# Fitting a helical minibinder to a DUF7448 domain

This site on a DUF7448 domain-containing protein from Ripduovirus RP12 poses a mixed chemical problem. Its strands and loops present leucine, methionine and tyrosine side chains beside charged groups and backbone polar atoms. A binder has to cover the greasy parts without stranding polar groups away from water.

Target sequence: MNAINVNVLDDLLGQVMVNVEHIEVDGEDELVFTLQDGRKYVFCHYQDCCESVNIESIVGDLQDLVGSPLLMAEEIEHESEEDTRWGESSTWTFYKFATLKGYVDVRWLGTSSGYYSEAVHHGWRSK

Starting binder, with 64 residues and two helices: QFPFTEEELQAMLRALLDLYFALPDSASPDVIEALEEMIEETAELVREVRAYERAQRRKKRKKQ

Modelled complex:
């Protein structure tokens, strides 16, 4: 896929959210940022098969991300050092968001046999 | 050209936000306002550096 600029986390910086919510769609976690113009920026995982990618924790209040320009949106991944030949793999993905109202830290855990994506996907959802 | 890297600016932004959230409720309104301005300016610099870096990658692709 020739994705040029569609799914860039820094597109959220400086934007003012009217809502930020953690929901479940078809048994899968989603973190949804809704902008003033109605656009939605979604964090989720597109299932391949046999992996598990879920929100493990949210520290802080998601409502602190509403009504004030987003000042920080950082992503850090940390992968397991275990040998994937044994079929055990994990990836932690950490998000830090901030406005003048507060910080919110979101932690995702992806696990698999090592053959499937453990990543958090994010991008604009079609209206 | 920017005097700081994106990583350095993010660290500065994080430090300013940490200070802001640690201020007591009795902090001077003038101090609060100044800190908010510094935070907003630093956040803007982060966005500018990211935009510059994206533009530089686009130019390198055209030269090749």
């Amino acid at each position: 896929m020739n994705a040029i600029n569609v799914n860039v986390l820094d597109d959220l910086l400086g934007q003012v959210m009217v809502n930020v919510e953690h929901i479940e769609v078809d048994g899968e976690d989603e973190l949804v940022f809704t902008l003033q113009d109605g656009r939605k920026y979604v964090f989720c995982h597109y299932q391949d098969c046999c992996e598990s990618v879920n929100i493990e924790s949210i520290v802080g209040d998601l409502q602190d991300l509403v009504g004030s320009p987003l000042l920080m949106a950082e992503e850090i991944e940390h992968e397991s050092e275990e040998d994937t030949r044994w079929g055990e793999s994990s990836t932690w993905t950490f998000y830090k968001f901030a406005t003048l109202k507060g910080y919110v830290d979101v932690r995702w855990l992806g696990t698999s046999s090592g053959y499937y994506s453990e990543a958090v996907h994010h991008g604009w959802r079609s209206k | 050209q920017f005097p700081f890297t994106e990583e350095e600016l993010q660290a500065m932004l994080r430090a300013l936000l940490d200070l802001y959230f640690a201020l007591p409720d009795s902090a001077s309104p003038d101090v609060i306002e100044a800190l908010e301005e510094m935070i907003e300016e630093t956040a803007e610099l982060v966005r500018e550096v990211r935009a510059y870096e994206r533009a530089q990658r686009r130019k390198k692709r055209k030269k090749q």

All structures and effects here are computed, and none has been confirmed by experiment. Each variant is made from the running best and compared with it. Mutations always belong to the binder, and target residues are identified as such.

## F21R + A43T + V46I

What follows from arginine in helix 1 and two slightly larger side chains in helix 2?

Prediction: The variant is expected to reduce affinity sharply. F21 originally lies against target L100, K101, G102 and Y103, A43 meets target L71, and V46 has no steady partner. No reliable complex emerges. Trading a ring for a charge may contribute, but the mutations cannot be separated.

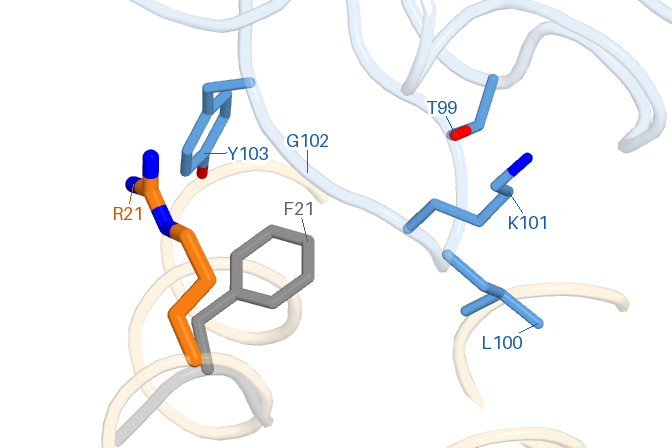
F21R is overlaid on the earlier pose near target T99 to Y103, with the old side chain gray, the new one orange and target residues blue. Here and below, any dashes link polar atoms that lie close in one sampled model; only those that persist from model to model count as bonds in the text.

## A43T + K62G

How does threonine at 43 fare with glycine near the end of helix 2?

Prediction: A large drop in affinity is expected, and the binder's placement becomes uncertain. K62 has no lasting target contact, so suspicion falls on the branched threonine beside target L71, although glycine can also loosen a helix.

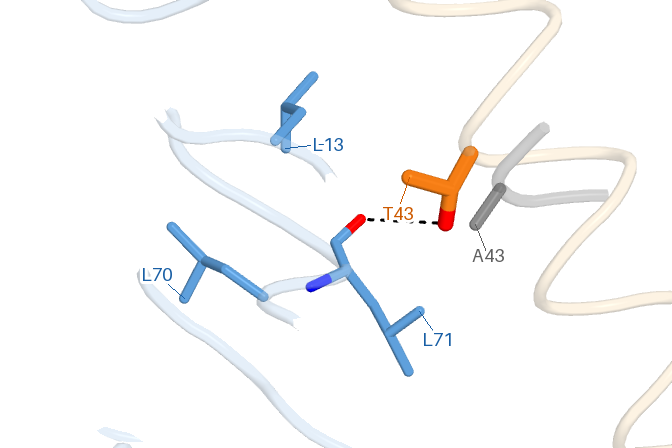
A43T is shown with target L13, L70 and L71.

## Q10L + F21Q

What if helix 1 gains a leucine and trades phenylalanine for glutamine?

Prediction: This pair is expected to reduce affinity. L10 rests on target E74 as Q10 does, but Q21 only grazes the target stretch from L100 to Y103. Binder R50 also leaves target L13. A flexible amide is probably a poor substitute for a broad nonpolar ring.

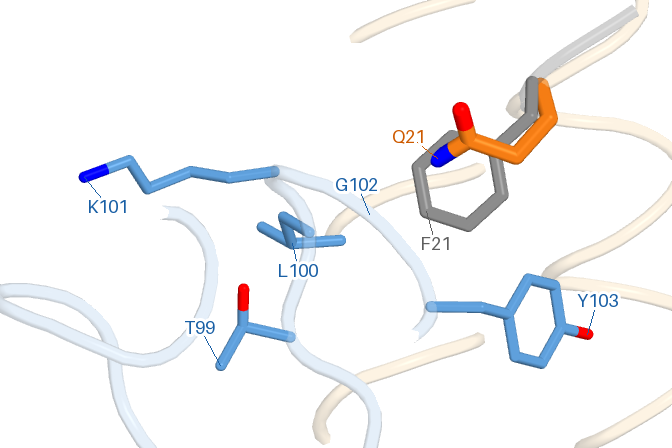
F21Q is shown with target T99 to Y103.

## E36A + A43G + R47N

What do three shorter side chains do to helix 2?

Prediction: Affinity is expected to fall steeply, with no dependable pose. In the running best, E36 brushes target L100, A43 meets target L71, and R47 lies along target L13 and G14. Shortening all three may remove too much packing surface.

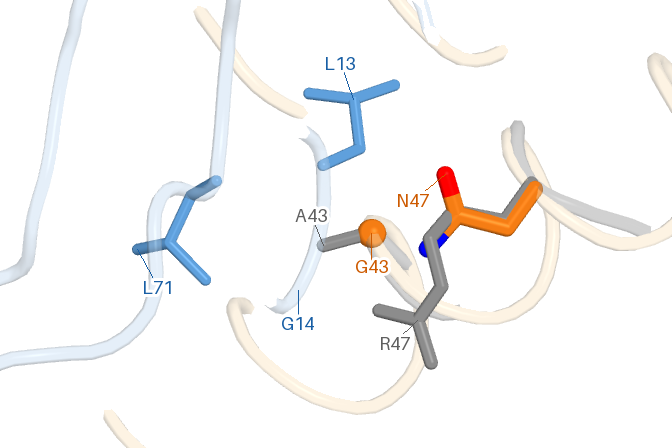
R47N and A43G are overlaid on the earlier pose near target L13, G14 and L71.

## L17I + A43T

How does a beta-branched residue in each helix affect the design?

Prediction: The two are expected to reduce affinity greatly. L17 originally packs against target Y103 and A43 against target L71, but the variant cannot be placed with confidence. Branching next to the backbone changes shape and suits helices less well, which may matter here.

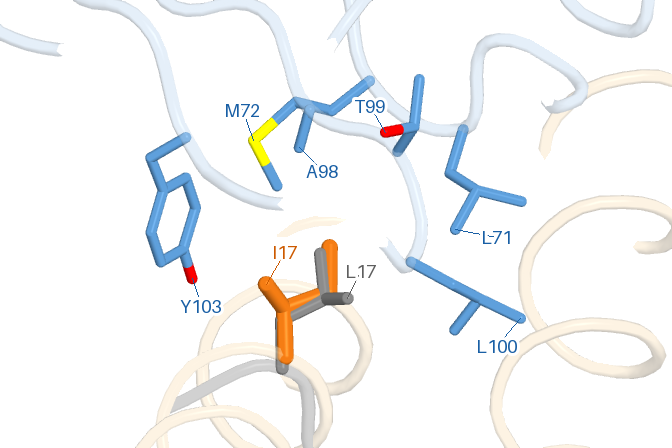
L17I is overlaid on the earlier pose near target M72, L100 and Y103.

## L13R + A43I + R50I

What happens when helix 1 gains an arginine and helix 2 two isoleucines?

Prediction: Much lower affinity is expected, and no clear binding arrangement remains. Binder L13 normally covers target M72, and R50 lies against target D10 and L13. A charge beside methionine, extra bulk beside target L71 or a lost charge near aspartate could each be responsible.

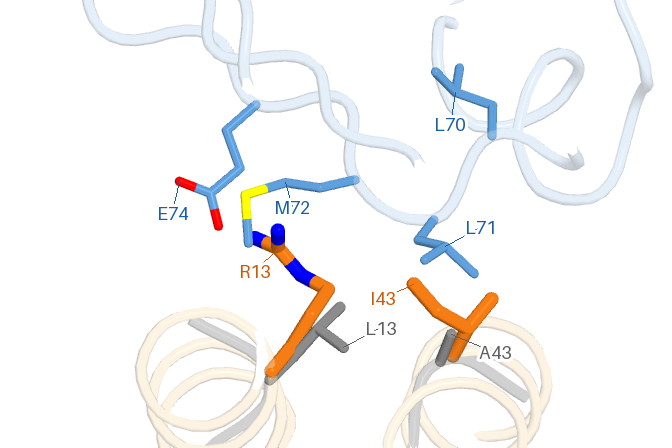
L13R and A43I are overlaid on the earlier pose near target L71, M72 and E74.

## L13R + E40Q + R58Q

How does that helix 1 arginine fare with two glutamines in helix 2?

Prediction: The variant is expected to reduce affinity severely and lacks a reliable pose. E40 only skims target L100 and R58 has no steady partner. That makes the loss of leucine packing on target M72 the likeliest cause, though it is not isolated.

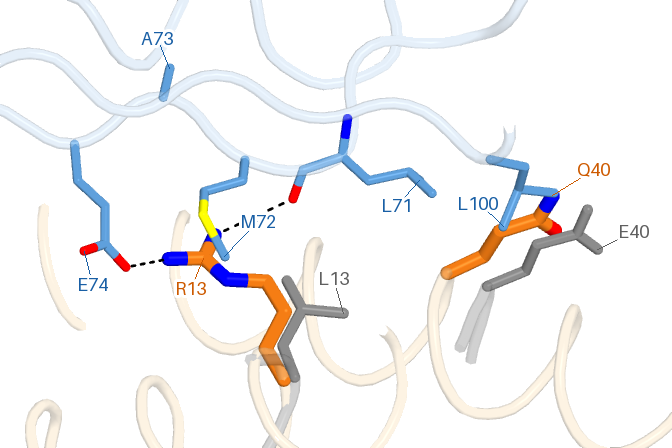
L13R and E40Q are shown with target L71, M72, E74 and L100.

## Q10R + R47D + R54I

What comes of adding an arginine to helix 1 and replacing two in helix 2?

Prediction: A large loss of affinity is expected. Originally Q10 meets target E74, R47 covers target L13 and G14, and R54 grazes target V8 and D10. The new complex is too uncertain to interpret, though a short aspartate seems ill suited to replace arginine's long packing surface.

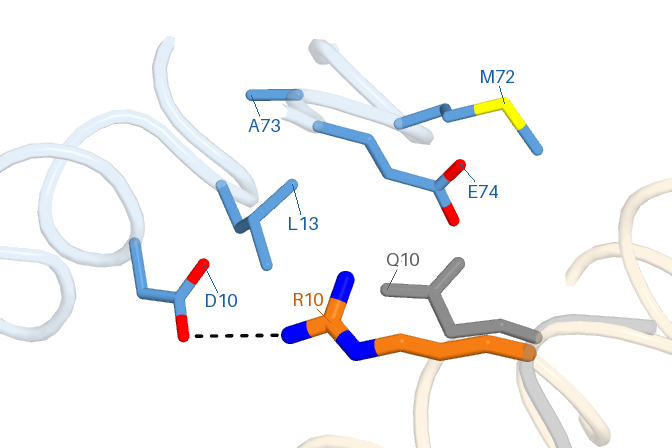
Q10R is shown with target M72, A73 and E74.

## E40Y + R47K + R58A

How does helix 2 respond to tyrosine, lysine and alanine at these positions?

Prediction: The combination is expected to enhance affinity and becomes the running best. Where E40 hardly reaches target L100, Y40 packs against target P69, L71 and L100, a nonpolar patch that plausibly suits a ring. K47 gives up target G14 but keeps packing on target L13 and hydrogen-bonds to its backbone. Position 58 stays out of contact. Either new interaction could explain the gain.

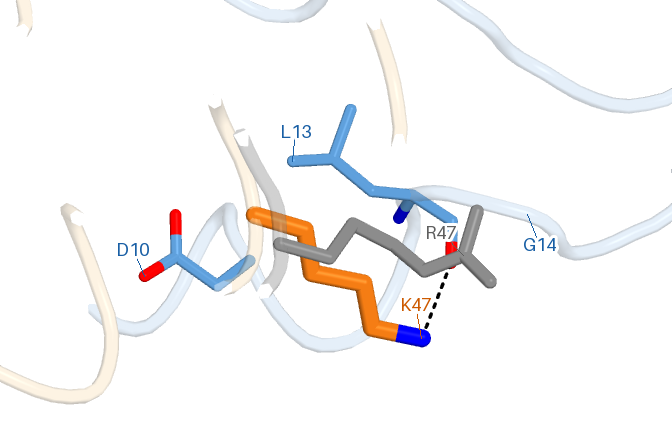
R47K is shown with target D10, L13 and G14.

## Q10L + F21Q + I39A

What do leucine and glutamine in helix 1 do alongside alanine in helix 2?

Prediction: Together they are expected to reduce affinity. L10 cannot keep the hydrogen bond that Q10 now makes to target E74. Q21 bonds to the target T99 backbone but retains only Y103 of the ring's packing partners, and A39 largely withdraws from target L100. Binder L17 reaches that leucine, while R50 loses its bond to the target A73 backbone. Lost nonpolar coverage probably outweighs the gains.

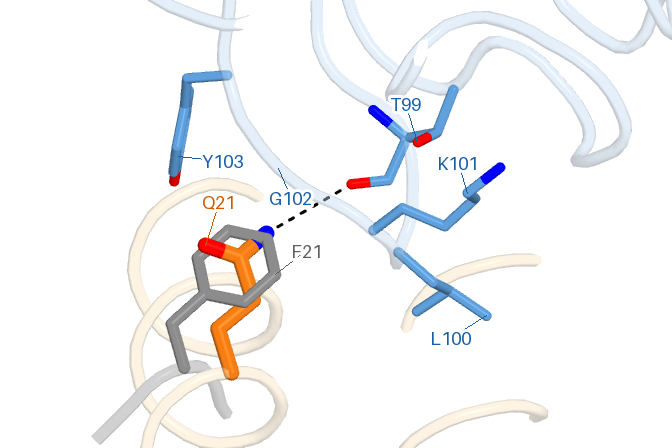
F21Q is shown with target T99 to Y103.

## L13M + R14Q + Y20L

What is the effect of three substitutions along helix 1?

Prediction: Affinity is expected to drop sharply, with no trustworthy pose. Binder L13 and R14 normally pack on target M72, and Y20 on target L100. R14 also forms a salt bridge with target E74, which neutral glutamine cannot reproduce. Any of these changes could contribute.

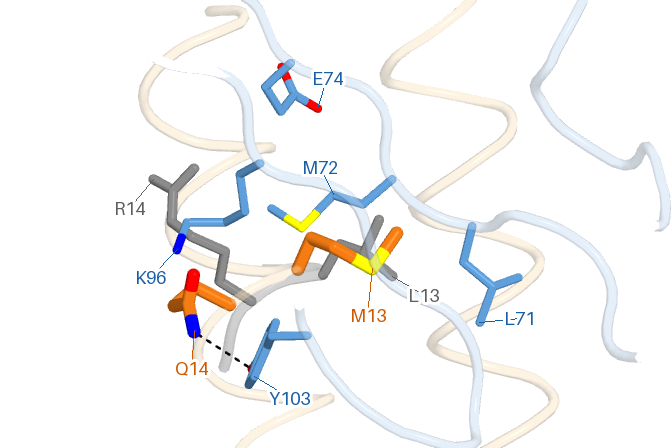
R14Q and L13M are shown with target M72, E74, K96 and Y103.

## F21Q + I32V

How does glutamine at 21 fare with a small change in helix 2?

Prediction: The pair is expected to reduce affinity. Neither residue at 32 steadily touches the target, which points toward position 21. Q21 hydrogen-bonds to the target L100 backbone but loses the ring's packing from L100 to Y103. The polar bond apparently does not repay that loss.

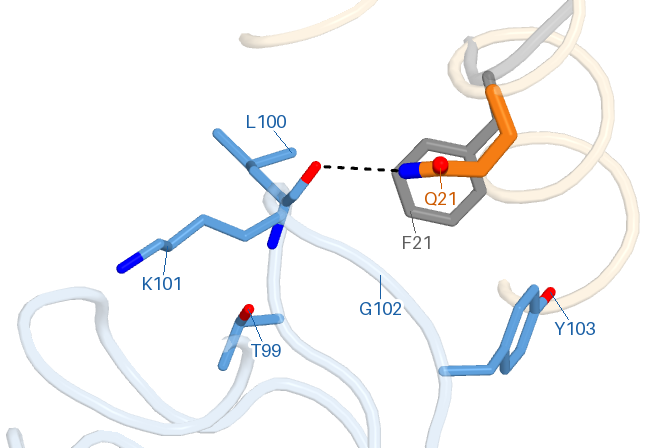
F21Q is shown with target T99 to Y103.

## E36D + R50S

What follows from shortening two polar side chains in helix 2?

Prediction: Reduced affinity is expected. E36 packs on target L100 in the running best, whereas D36 scarcely reaches it. S50 touches and hydrogen-bonds to target D10, but gives up arginine's salt bridge there and its bond to the target A73 backbone. Reach and charge may both matter.

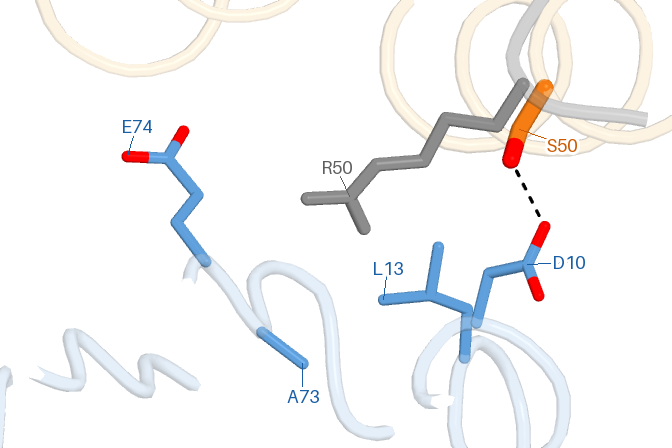
R50S is shown with target D10, A73 and E74.

## L13Y + L17W + Y20L

What if two leucines in helix 1 become aromatic and a tyrosine becomes leucine?

Prediction: These mutations are expected to reduce affinity by a wide margin. The original residues meet target M72, Y103 and L100 respectively, and the variant finds no convincing placement. Larger rings may crowd the interface, while Y20L may leave target L100 less covered.

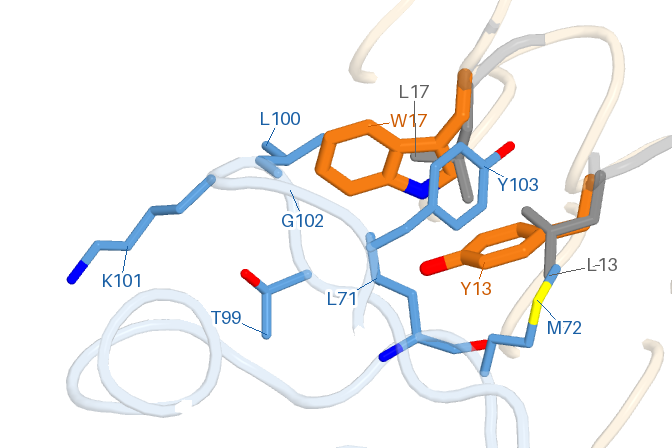
L17W and L13Y are overlaid on the earlier pose near target M72, L100 and Y103.

## Q10V + A43T

How does valine in helix 1 combine with threonine in helix 2?

Prediction: The pair is expected to enhance affinity and becomes the running best. V10 still packs on target E74, without glutamine's hydrogen bond. T43 keeps alanine's contact with target L71, adds target L13 and hydrogen-bonds to the L71 backbone, a good match for its methyl and hydroxyl groups. Binder L17 gains target M72 and R54 gains target V8, while R50 loses its bond to target A73.

Earlier variants containing A43T fare far worse, so threonine's value probably depends on context, perhaps Y40, K47 or V10. The contacts do not settle which.

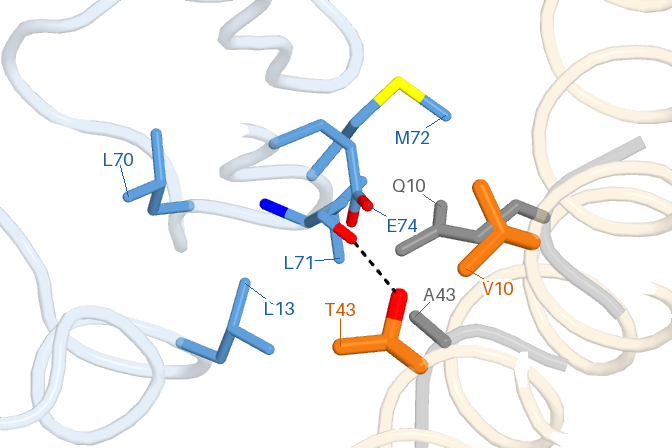
A43T and Q10V are shown with target L13, L71, M72 and E74.

## F2P + F21R + R57K

What does arginine at 21 do with proline in the opening loop and lysine in helix 2?

Prediction: The variant is expected to reduce affinity. Positions 2 and 57 make no steady target contact before or after. R21 keeps target Y103 but loses L100, K101 and G102. Binder D18 also stops packing on target Y103, and R54 on target V8.

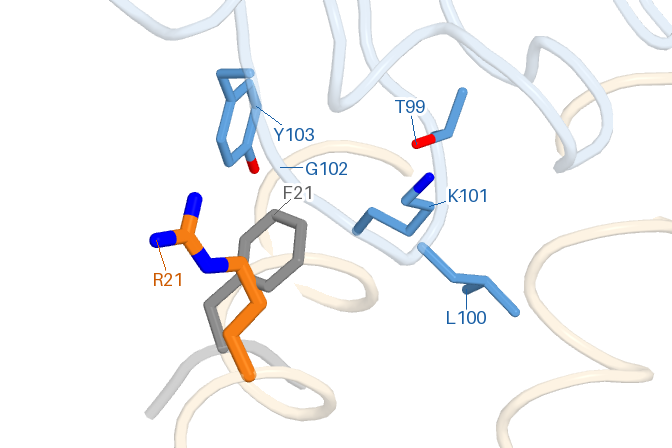
F21R is shown with target T99 to Y103.

## F21R + E37T

How does the same arginine fare with threonine at 37 in helix 2?

Prediction: Lower affinity is expected. Position 37 has no steady target partner in either form. R21 packs on target G102 and Y103 but leaves L100 and K101, suggesting that a flexible, charged chain covers this loop less well than a ring.

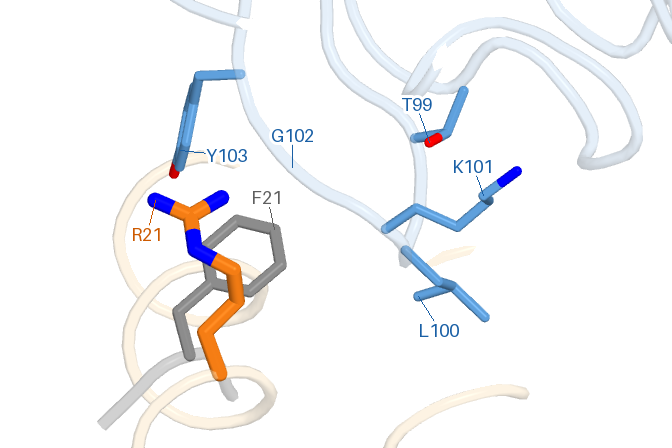
F21R is shown with target T99 to Y103.

## F2P + F21R

What happens with only the loop proline and the helix 1 arginine?

Prediction: This pair is expected to reduce affinity, so the earlier loss does not require R57K. P2 stays out of contact, and R21 retains only target Y103. Binder L17 loses target M72 and D18 its packing on target Y103, hinting that the disturbance spreads along the helix.

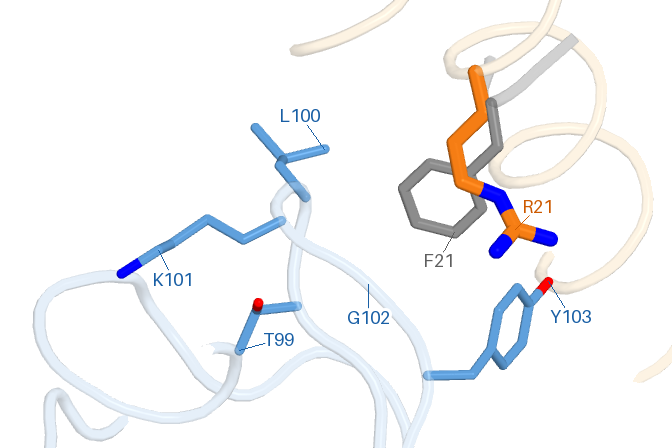
F21R is shown with target T99 to Y103.

## F21R + E41A + R57K

What results when arginine at 21 joins alanine and lysine in helix 2?

Prediction: Affinity is expected to decline. Positions 41 and 57 remain without steady partners. R21 merely brushes target K101 and G102, and binder D18 no longer packs on target Y103. Losses with such different companions implicate F21R itself.

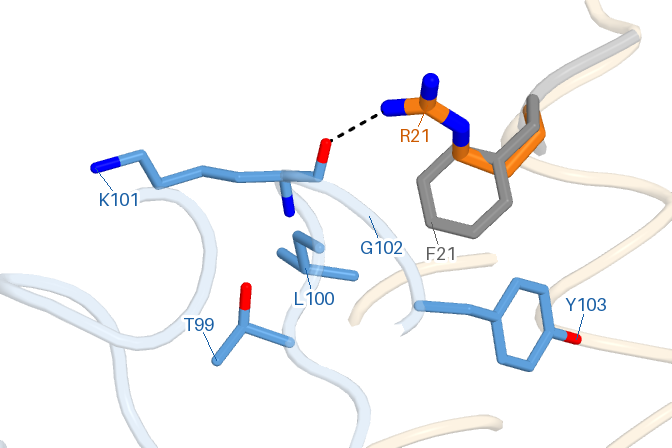
F21R is shown with target T99 to Y103.

## What this target wants from a binder

The best design carries Q10V + E40Y + A43T + R47K + R58A. It has a confidently modelled interface and is expected to enhance affinity over the start.

Final sequence: QFPFTEEELVAMLRALLDLYFALPDSASPDVIEALEEMIYETTELVKEVRAYERAQRAKKRKKQ

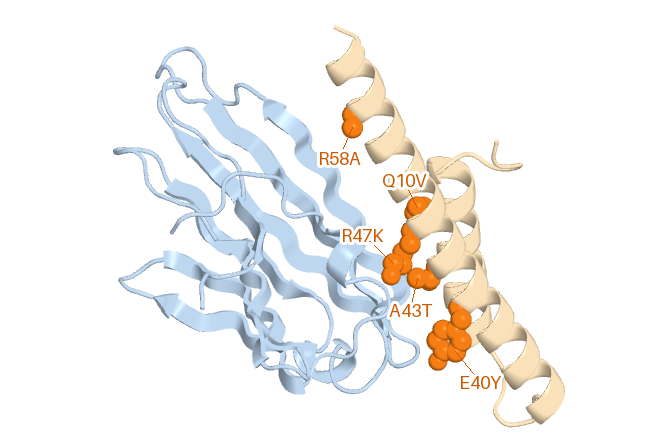
The final complex shows the target in pale blue, the binder in pale orange and side chains that differ from the start as orange spheres.

On helix 1, the predictions favor nonpolar coverage: binder L13 and L17 over target M72, Y20 against target L100, and above all F21 across target L100 to Y103. Binder R14 and D18 add hydrogen bonds with target Y103, and V10 is accommodated beside target E74.

On helix 2, they favor I39 and an aromatic Y40 over target L71 and L100, with E36 long enough to reach L100. In this setting, T43 and K47 combine packing with hydrogen bonds to the backbone of target L71 and L13 respectively. Long, positive side chains suit the acidic edge, where R50 finally pairs with target E74 and R54 with target D10.

The predictions disfavor glutamine or arginine at 21, arginine at 13, bulky rings at 13 and 17 together, and shortening the side chains at 36, 39, 47 or 50. Every variant combines mutations, so these preferences are inferences, and position 43 shows how strongly the predicted result can depend on the rest of the binder.